Q: The target is a helix-turn-helix domain protein from Treponema.

Target sequence: MTNEEIHRYVIEKIRLARISKGLSQLEVCTRGNFSQSFYTHVESGRNQPSLMTIIRIAEVLETNPREFFPESEIKSKSEIKKEIAALLEAL

Starting antibody Fv: VH: QITLKESGPTLVKPTQTLTLTCTFSGFSVSNYDFEASWIRQPPGKALEWLASIYWHNDKVNNPSLKSRLTVTKDTSKNQVVLTMTNMDPVDTATYYCARVYVTYGFYGPLDIWGQGTLVTVSS VL: DIQMTQSPSSLSTSVGDRVTITCRASQDINDYLAWYQQKPGKAPKLLIYAADSLESGVASRFSGSGSGTDFTFTISSLQPEDVATYFCQQYNDLPFTFGQGTKLEIK

Predicted starting complex, target first:
């Protein structure tokens, strides 16, 4: 996944988590001390939230911030090369 | 050329379950920026959003209809399916599927719409 | 839910006239507003998004303005092919909600 695709995933999960808790954007802003325009733009993807912003949103939503992130394997180039070498050895 | 086409029955009796299919052409429902919505328009009335579905199969229903609606995605057929239970004459409407365009703002606007299908609910 | 109130409900005017339609949101929606054109028996067509951004392939006589709660849609010079119903939609939050529409006719 690209960074842009991960950003979209995170924002989408945040909005869906909020809706599942029955909370309005205004209620999240009040509890988390966000400006309304800032928070609305975080949910739309116009603002890129900092890690601390994501943690504060997760606290307001009583949700583990891990749940906002995709379960993707991010492998280094060396790890990928090692894996390819192992597969070739197994032939 | 991206197109959406709704298909399903045009006449349904009260209490029956409606199933509508939206077929995507020229755009994959598996794309990471995939979001689709079901919208209905009763004759002469405003459009009403019903439900949305995302590429990772998360779904959200209009709270006013929540228990009646099920939205699913079939990636092998490139389709989205709406199921609506306990149909009533007040549910008579043209039903549309629409794609969310993801250039700026992920949750609208709805940039590509199907032609719509009129569903009449009567005895 | 965010209510969208649109006015006028209908409008009859002449080719070449300037047309103005307004949309009011029950709460601040920033600029998360779209305008659609719908001709009889057809699906809606997106004209304007983000309150003032023209969708690709849409004629430049169409425009939008506003932010917050008050929004305006304008046709600078009405053409015969512009006979349709026009409506706004907010996409600030779910549920997405739509104006009741403005039916535009030519005298």
């Amino acid at each position: 996944m690209t960074n842009e695709e991960i950003h979209r995933y995170v924002i989408e999960k945040i909005r869906l988590a909020r809706i599942s808790k029955g909370l309005s954007q205004l209620e999240v802003c009040t509890r988390g001390n966000f400006s309304q325009s800032f928070y609305t733009h975080v949910e739309s993807g116009r603002n890129q939230p900092s890690l601390m912003t994501i943690i504060r949103i997760a606290e307001v939503l009583e949700t583990n911030p891990r749940e906002f992130f995709p379960e993707s394997e991010i492998k280094s180039k060396s790890e990928i090369k090692k894996e390819i070498a192992a597969l070739l050895e197994a032939l | 050329q991206i197109t959406l086409k709704e298909s399903g029955p045009t006449l349904v009796k009260p209490t029956q379950t409606l199933t509508l299919t939206c077929t995507f052409s020229g755009f994959s429902v598996s794309n990471y920026d995939f979001e689709a919505s079901w919208i209905r328009q009763p004759p002469g009335k405003a459009l009403e959003w019903l439900a949305s579905i995302y590429w990772h199969n998360d779904k959200v229903n209009n709270p006013s209809l929540k228990s009646r609606l099920t939205v699913t995605k079939d990636t092998s057929k490139n389709q989205v399916v709406l199921t609506m239970t306990n149909m009533d004459p007040v549910d008579t409407a043209t039903y549309y599927c629409a794609r969310v365009y993801v250039t700026y703002g992920f949750y609208g606007p709805l940039d590509i719409w199907g032609q719509g299908t009129l569903v009449t609910v009567s005895s | 839910d965010i209510q969208m109130t649109q006015s006028p409900s209908s409008l009859s005017t002449s080719v070449g006239d300037r047309v103005t339609i307004t949309c009011r949101a029950s709460q601040d929606i920033n600029d998360y507003l779209a305008w659609y054109q719908q001709k009889p028996g057809k699906a809606p067509k997106l004209l304007i998004y983000a309150a003032d951004s023209l969708e690709s392939g849409v004629a430049s006589r169409f425009s939008g303005s506003g932010s917050g709660t008050d929004f305006t849609f304008t046709i600078s010079s009405l053409q015969p092919e512009d006979v349709a119903t026009y409506f706004c939609q907010q996409y600030n939050d779910l549920p997405f909600t739509f104006g009741q529409g403005t039916k535009l006719e030519i005298k």

Every structure and binding effect discussed here is a computational prediction, not a measurement.

The first round is L:N30->Q + L:L94->Y, with each chain numbered sequentially, H: and L: marking the heavy and light chains, and target residues unprefixed. L:N30 rests against H41, and L:L94 against I19. Does the pair raise binding?

A: It doesn't; predicted binding is flat, so the starting design remains the current lead. The glutamine trades H41 for S37 and T40, and the tyrosine touches R15 as well as I19, while H:V60 loses L16. The gains and losses may cancel.

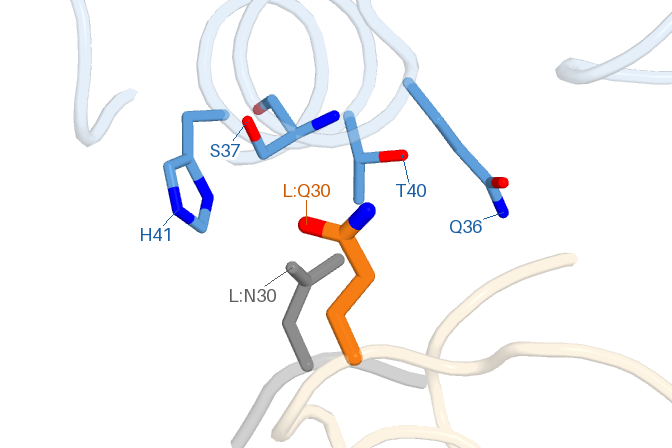
L:N30->Q beside target Q36, S37, T40 and H41, with the old side chain gray, the new one orange and target residues blue. Here and below, any dashes link polar atoms that lie close in one sampled model; the discussion ignores those that don't recur across predictions.

Q: L:N92 has a backbone hydrogen bond to Q25. Is L:N92->S better, worse or a tie?

A: A predicted tie, and the asparagine stays. Serine makes the same bond, probably because a backbone contact depends little on the side chain.

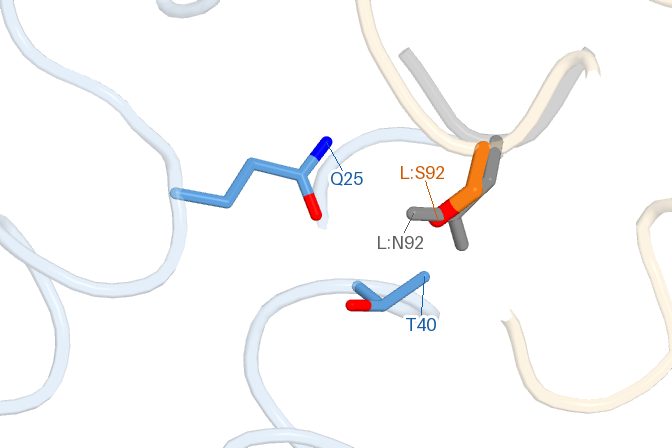
L:N92->S near target Q25 and T40.

Q: H:Y32 lies against E5, while L:Y91 has no consistent target contact. Would H:Y32->L + L:Y91->L be preferred over the current lead?

A: No, the lead is predicted to bind far better. The variant cannot be placed reliably on the target. Either ring might support the shape of the binding loops, but the two mutations' effects cannot be separated.

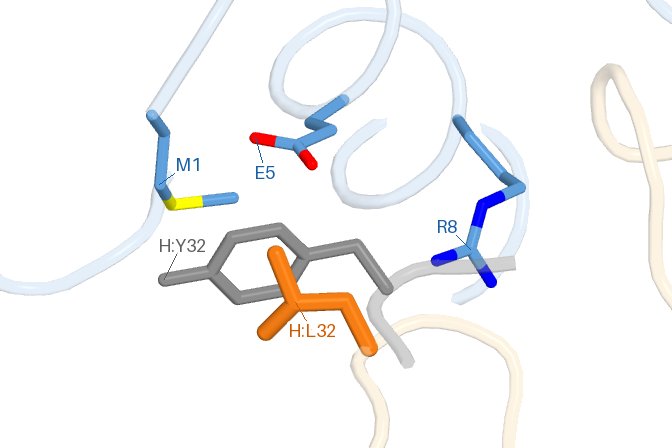
H:Y32->L near target M1, E5 and R8.

Q: L:Y32 nestles among T40, H41, S44 and R46, hydrogen bonding to H41 and S44. Is it true that L:Y32->E leaves binding unaffected?

A: No, predicted binding drops. Glutamate only grazes S44 and R46. A negative charge near R46 apparently cannot replace a broad ring that covers this patch and positions a hydroxyl for hydrogen bonding.

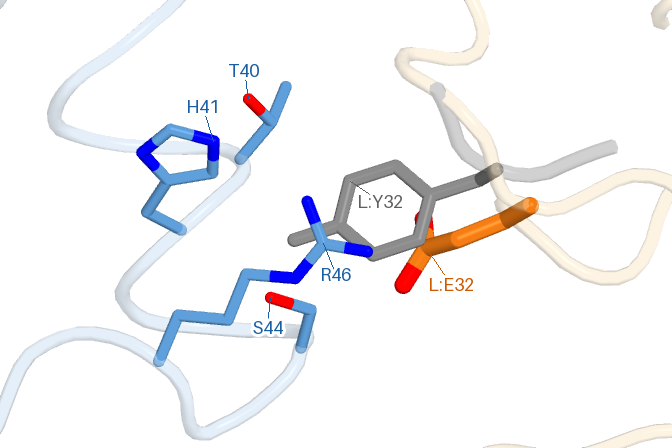
L:Y32->E with target T40, H41, S44 and R46.

Q: H:H56 touches Y9 and hydrogen bonds to E12. Say whether H:H56->A raises binding.

A: It doesn't; computed binding is about level, and the lead is unchanged. Alanine hardly reaches Y9 or E12. Elsewhere, H:E35 gains a salt bridge to R8 and H:F106 loses its packing with S44. The histidine's contacts seem dispensable, or the new bridge offsets their loss.

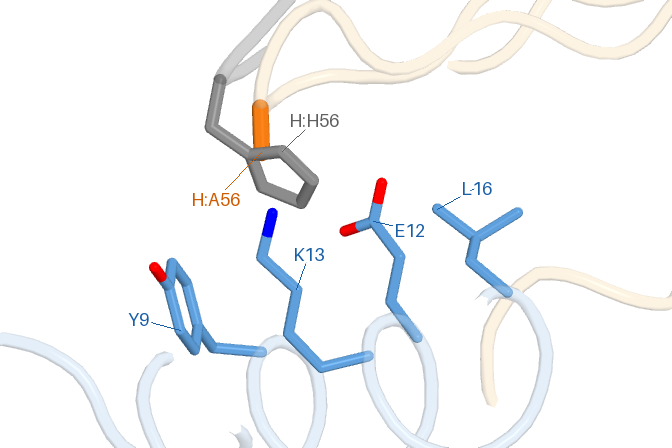
H:H56->A near target Y9, E12, K13 and L16.

Q: H:Y54 sits against E12 and L16. How would you tag H:Y54->K: better, worse or tie?

A: Worse, by a large predicted margin, and no dependable binding arrangement emerges. Lysine could in principle pair with E12, but the site seems to need the flat aromatic surface that a flexible chain lacks.

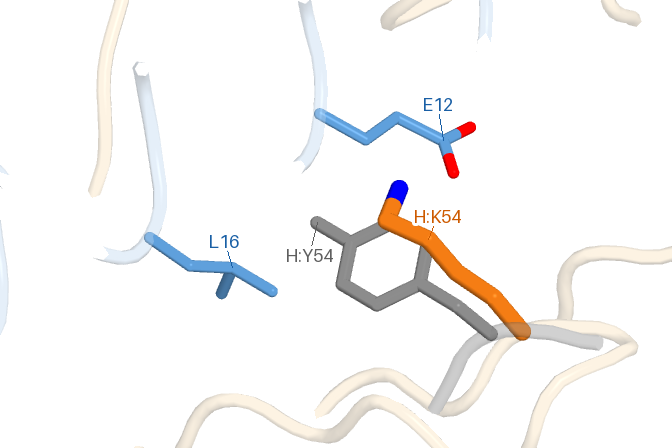
H:Y54->K beside target E12 and L16.

Q: Would H:Y54->R, replacing that same tyrosine against E12 and L16, be preferred over the current lead?

A: No, the lead is expected to bind far better. Again the complex is too uncertain to read contacts from. Arginine's flat tip appears to be no substitute for the ring, and nearby R15 may repel its charge.

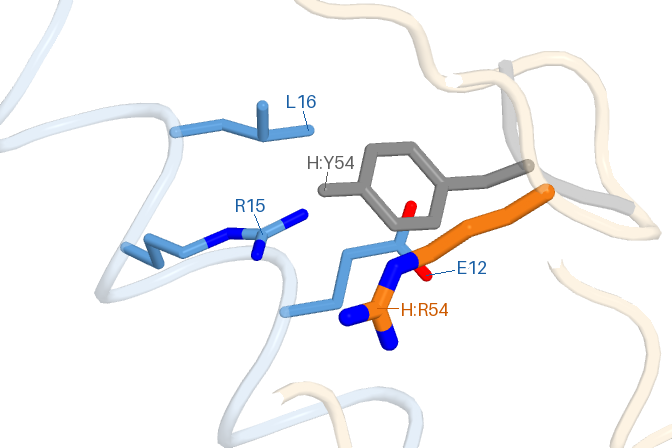
H:Y54->R with target E12, R15 and L16.

Q: L:D93 forms a salt bridge with R18, touches Q25 and lies near the similarly charged E43. Would L:D93->E leave binding unaffected?

A: No, predicted binding falls steeply, with no trustworthy placement on the target. The charge is conserved, so reach is the likely problem: an extra methylene could misalign the acid with R18 or push it toward E43.

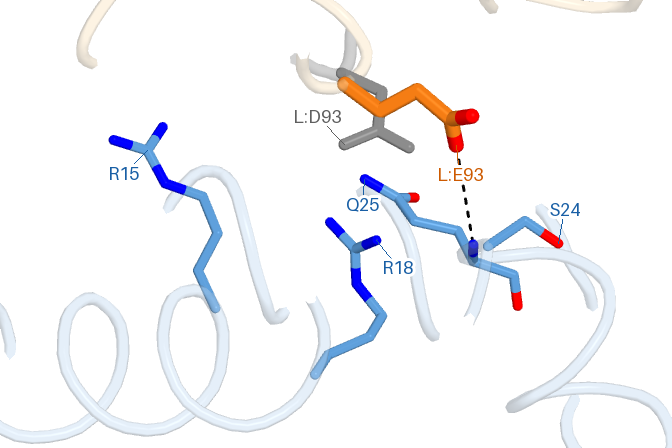
L:D93->E near target R15, R18, S24 and Q25.

Q: H:D33 only brushes R8. Does H:D33->R raise binding?

A: It does in the prediction, and this variant becomes the current lead. The arginine forms a salt bridge with E4 and a backbone hydrogen bond to R8. H:Y32 now touches and hydrogen bonds to E4, and H:E35 pairs with R8, although H:V60 loses L16. Reversing the charge probably anchors this loop to the acidic start of the target's first helix.

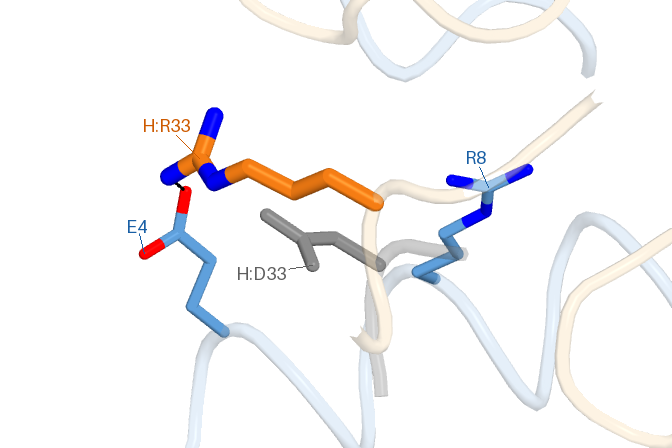
H:D33->R beside target E4 and R8.

Q: In this lead, L:N30 touches S37 and H41. Better, worse or tie for L:N30->I?

A: Better, as modelled, and the mutation is carried forward. Isoleucine keeps both contacts and adds T40, though H:Y107 loses a hydrogen bond to E43. A branched nonpolar side chain plausibly fits this helix face more snugly than an amide.

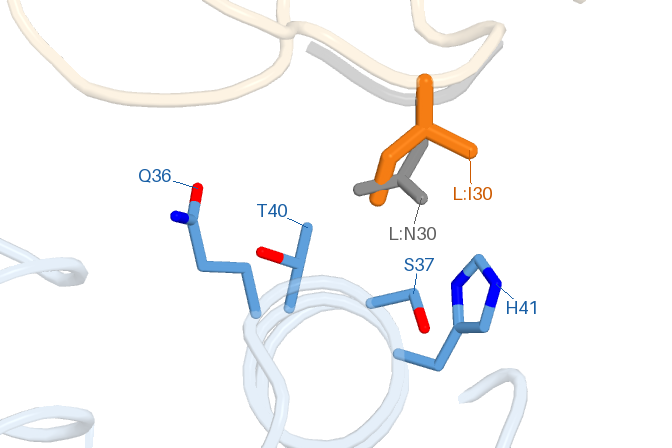
L:N30->I with target Q36, S37, T40 and H41.

Q: H:Y107 leans on R15 and hydrogen bonds to it. Would H:Y107->E be preferred for engaging the target?

A: No, the current lead is predicted to bind better. Glutamate makes a salt bridge with R15, and its backbone bonds to that of S44, but neighboring H:F106 leaves R8 and I11 for R46. That lost packing, perhaps along with placing an acid near E43, may outweigh the bridge.

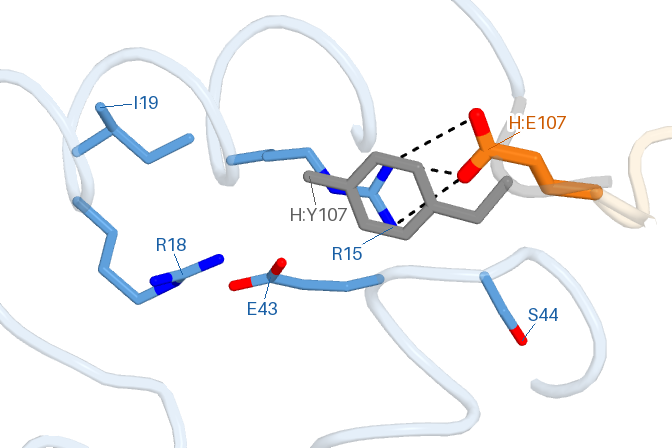
H:Y107->E near target R15, R18, E43 and S44.

Q: H:V102 rests against R8. Is it true that H:V102->R makes no difference to binding?

A: No, binding is expected to drop. The new arginine still touches R8, but brings its own positive charge close, so repulsion is the likely cost.

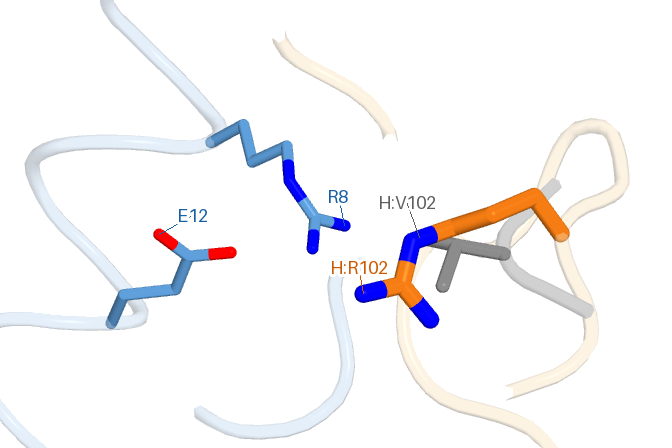
H:V102->R beside target R8 and E12.

Q: H:Y32 touches E4 and E5, with a hydrogen bond to E4 and a backbone one to R8, while H:V102 contacts R8. Say whether H:Y32->F + H:V102->M raises binding.

A: It does, by prediction, and both mutations join the lead. Phenylalanine gives up the E4 hydrogen bond but keeps the other contacts, and methionine lies against R8. Elsewhere, H:Y54 gains a hydrogen bond to R15, and H:Y107 gains bonds to Q25 and E43. Keeping a ring by E4 and a neutral chain by R8 may let the loops settle better, though neither mutation can be credited alone.

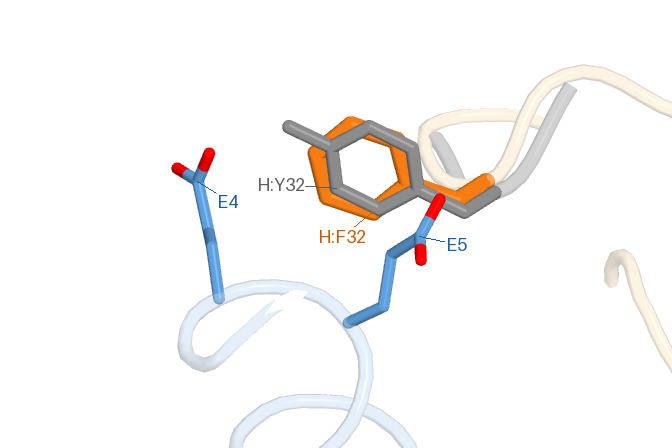
H:Y32->F with target E4 and E5.

Q: H:F106 contacts E4, H7, R8 and I11, and its backbone hydrogen bonds to that of S44. Tag H:F106->N as better, worse or tie.

A: Worse, in the prediction. Asparagine retains the backbone bond and touches S44 but loses the first helix, and L:D93 drops its hydrogen bond to the Q25 backbone. A small polar group probably cannot fill the space beside I11 as the ring does.

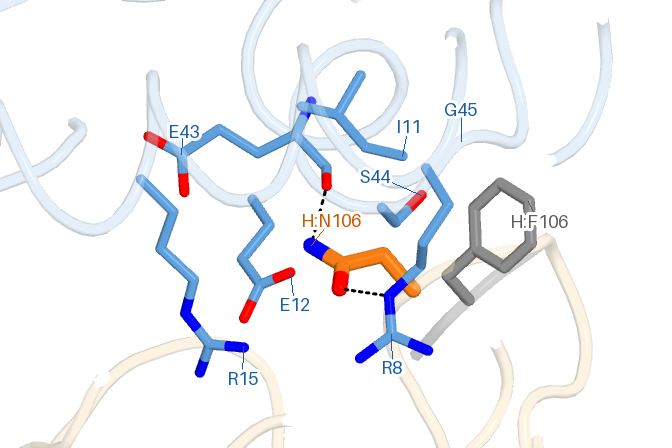
H:F106->N near target R8, I11, S44 and G45.

Q: H:Y107 now touches R15, E43 and S44, hydrogen bonds to Q25 and E43, and shares a backbone bond with S44. Would H:Y107->N be preferred over the current lead?

A: Yes, it is predicted to bind better and takes over as lead. Asparagine simply rests against S44, while H:F32 gains packing with R8. With so much lost, the contacts do not readily explain the gain. A smaller residue may ease crowding, provided it avoids the charge that glutamate brings near E43.

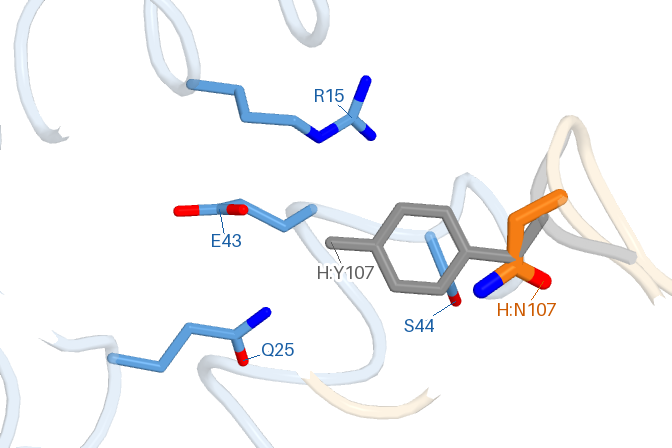
H:Y107->N with target R15, Q25, E43 and S44.

Q: H:Y54 now lies against E12 and hydrogen bonds to R15. Would binding be unaffected by H:Y54->Q?

A: No, computed binding drops. Glutamine still touches E12 but misses the R15 bond, and H:F32 loses its packing with R8. As with lysine and arginine, a flexible chain seems a poor replacement for the rigid ring and its hydroxyl.

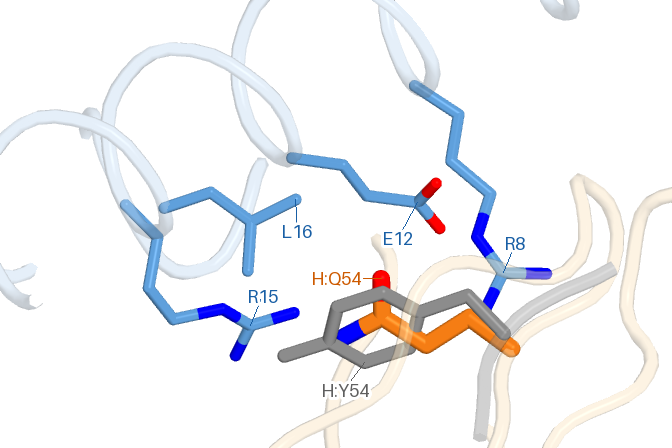
H:Y54->Q near target R8, E12, R15 and L16.

Q: L:D93, still near E43, pairs with R18, touches Q25 and hydrogen bonds to the Q25 backbone. Does L:D93->P raise binding?

A: It doesn't; it greatly lowers predicted binding. Proline keeps only the packing with Q25, and L:N92 loses its own bond to that residue. H:Y54 and H:V60 reach L16, H:F106 reaches E4, and H:D58 is no longer close to the like-charged E12, but these shifts do not compensate. Losing the R18 bridge and constraining the loop backbone are the likely causes.

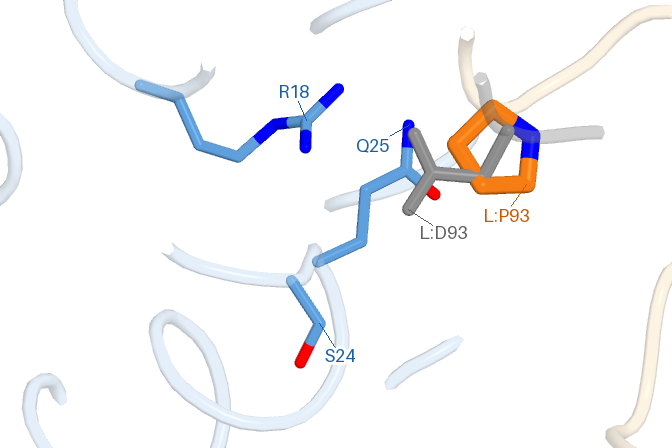
L:D93->P beside target R18, S24 and Q25.

Q: H:Y54 touches E12 and bonds to R15, while L:D31 forms a salt bridge with R46. Is H:Y54->N + L:D31->N better, worse or a tie?

A: Far worse, as predicted, so the lead stands. H:N54 hydrogen bonds to E12 but not R15, L:N31 has no lasting target contact, and L:Y32 also lets go of R46. Weakening separate patches together may explain the size of the drop, though each mutation's share is unknown.

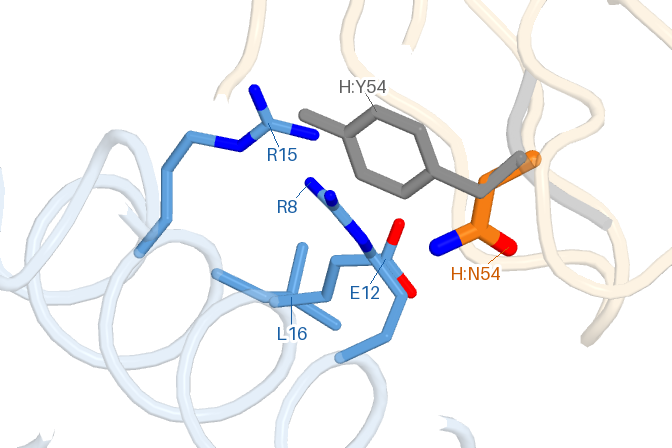
H:Y54->N with target R8, E12, R15 and L16.

Q: Which design is best overall?

A: The one carrying H:Y32->F + H:D33->R + H:V102->M + H:Y107->N + L:N30->I. It is predicted to bind far better than the start, and its interface is modelled with confidence.

Final sequence: VH: QITLKESGPTLVKPTQTLTLTCTFSGFSVSNFRFEASWIRQPPGKALEWLASIYWHNDKVNNPSLKSRLTVTKDTSKNQVVLTMTNMDPVDTATYYCARVYMTYGFNGPLDIWGQGTLVTVSS VL: DIQMTQSPSSLSTSVGDRVTITCRASQDIIDYLAWYQQKPGKAPKLLIYAADSLESGVASRFSGSGSGTDFTFTISSLQPEDVATYFCQQYNDLPFTFGQGTKLEIK

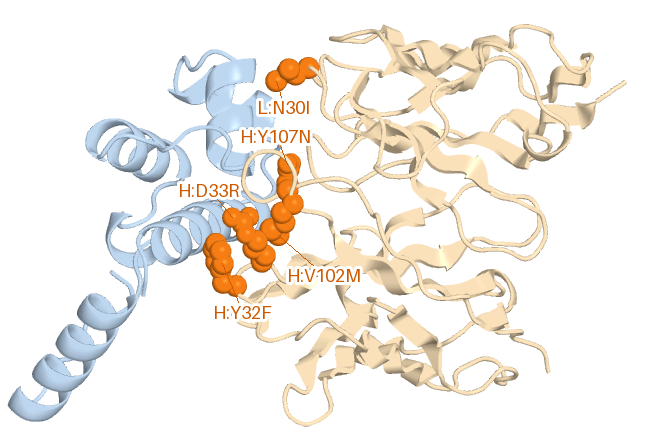
The whole final complex, with the target pale blue, the binder pale orange and side chains that differ from the start as orange spheres.

Q: What does this target want from a binder?

A: The predictions favor aromatic rings surrounded by well-placed charges. The key rings are H:Y54 at E12 and R15, H:F106 at H7, R8 and I11, and L:Y32 across T40, H41, S44 and R46. The best-supported charges are arginine at H:33 for E4 and aspartate specifically at L:93 for R18. H:E35, H:D58 and L:D31 also pair with R8, K13 and R46 respectively, though no round isolates them.

Around these, the predictions favor a branched nonpolar residue at L:30 and a small neutral amide at H:107. Phenylalanine at H:32 and methionine at H:102 are favored as a pair, while H:56 and L:92 tolerate smaller side chains.

They disfavor removing the key rings, lengthening the L:93 acid or replacing it with proline, putting a positive charge at H:102 beside R8, and putting an acid at H:107, even one that gains a salt bridge.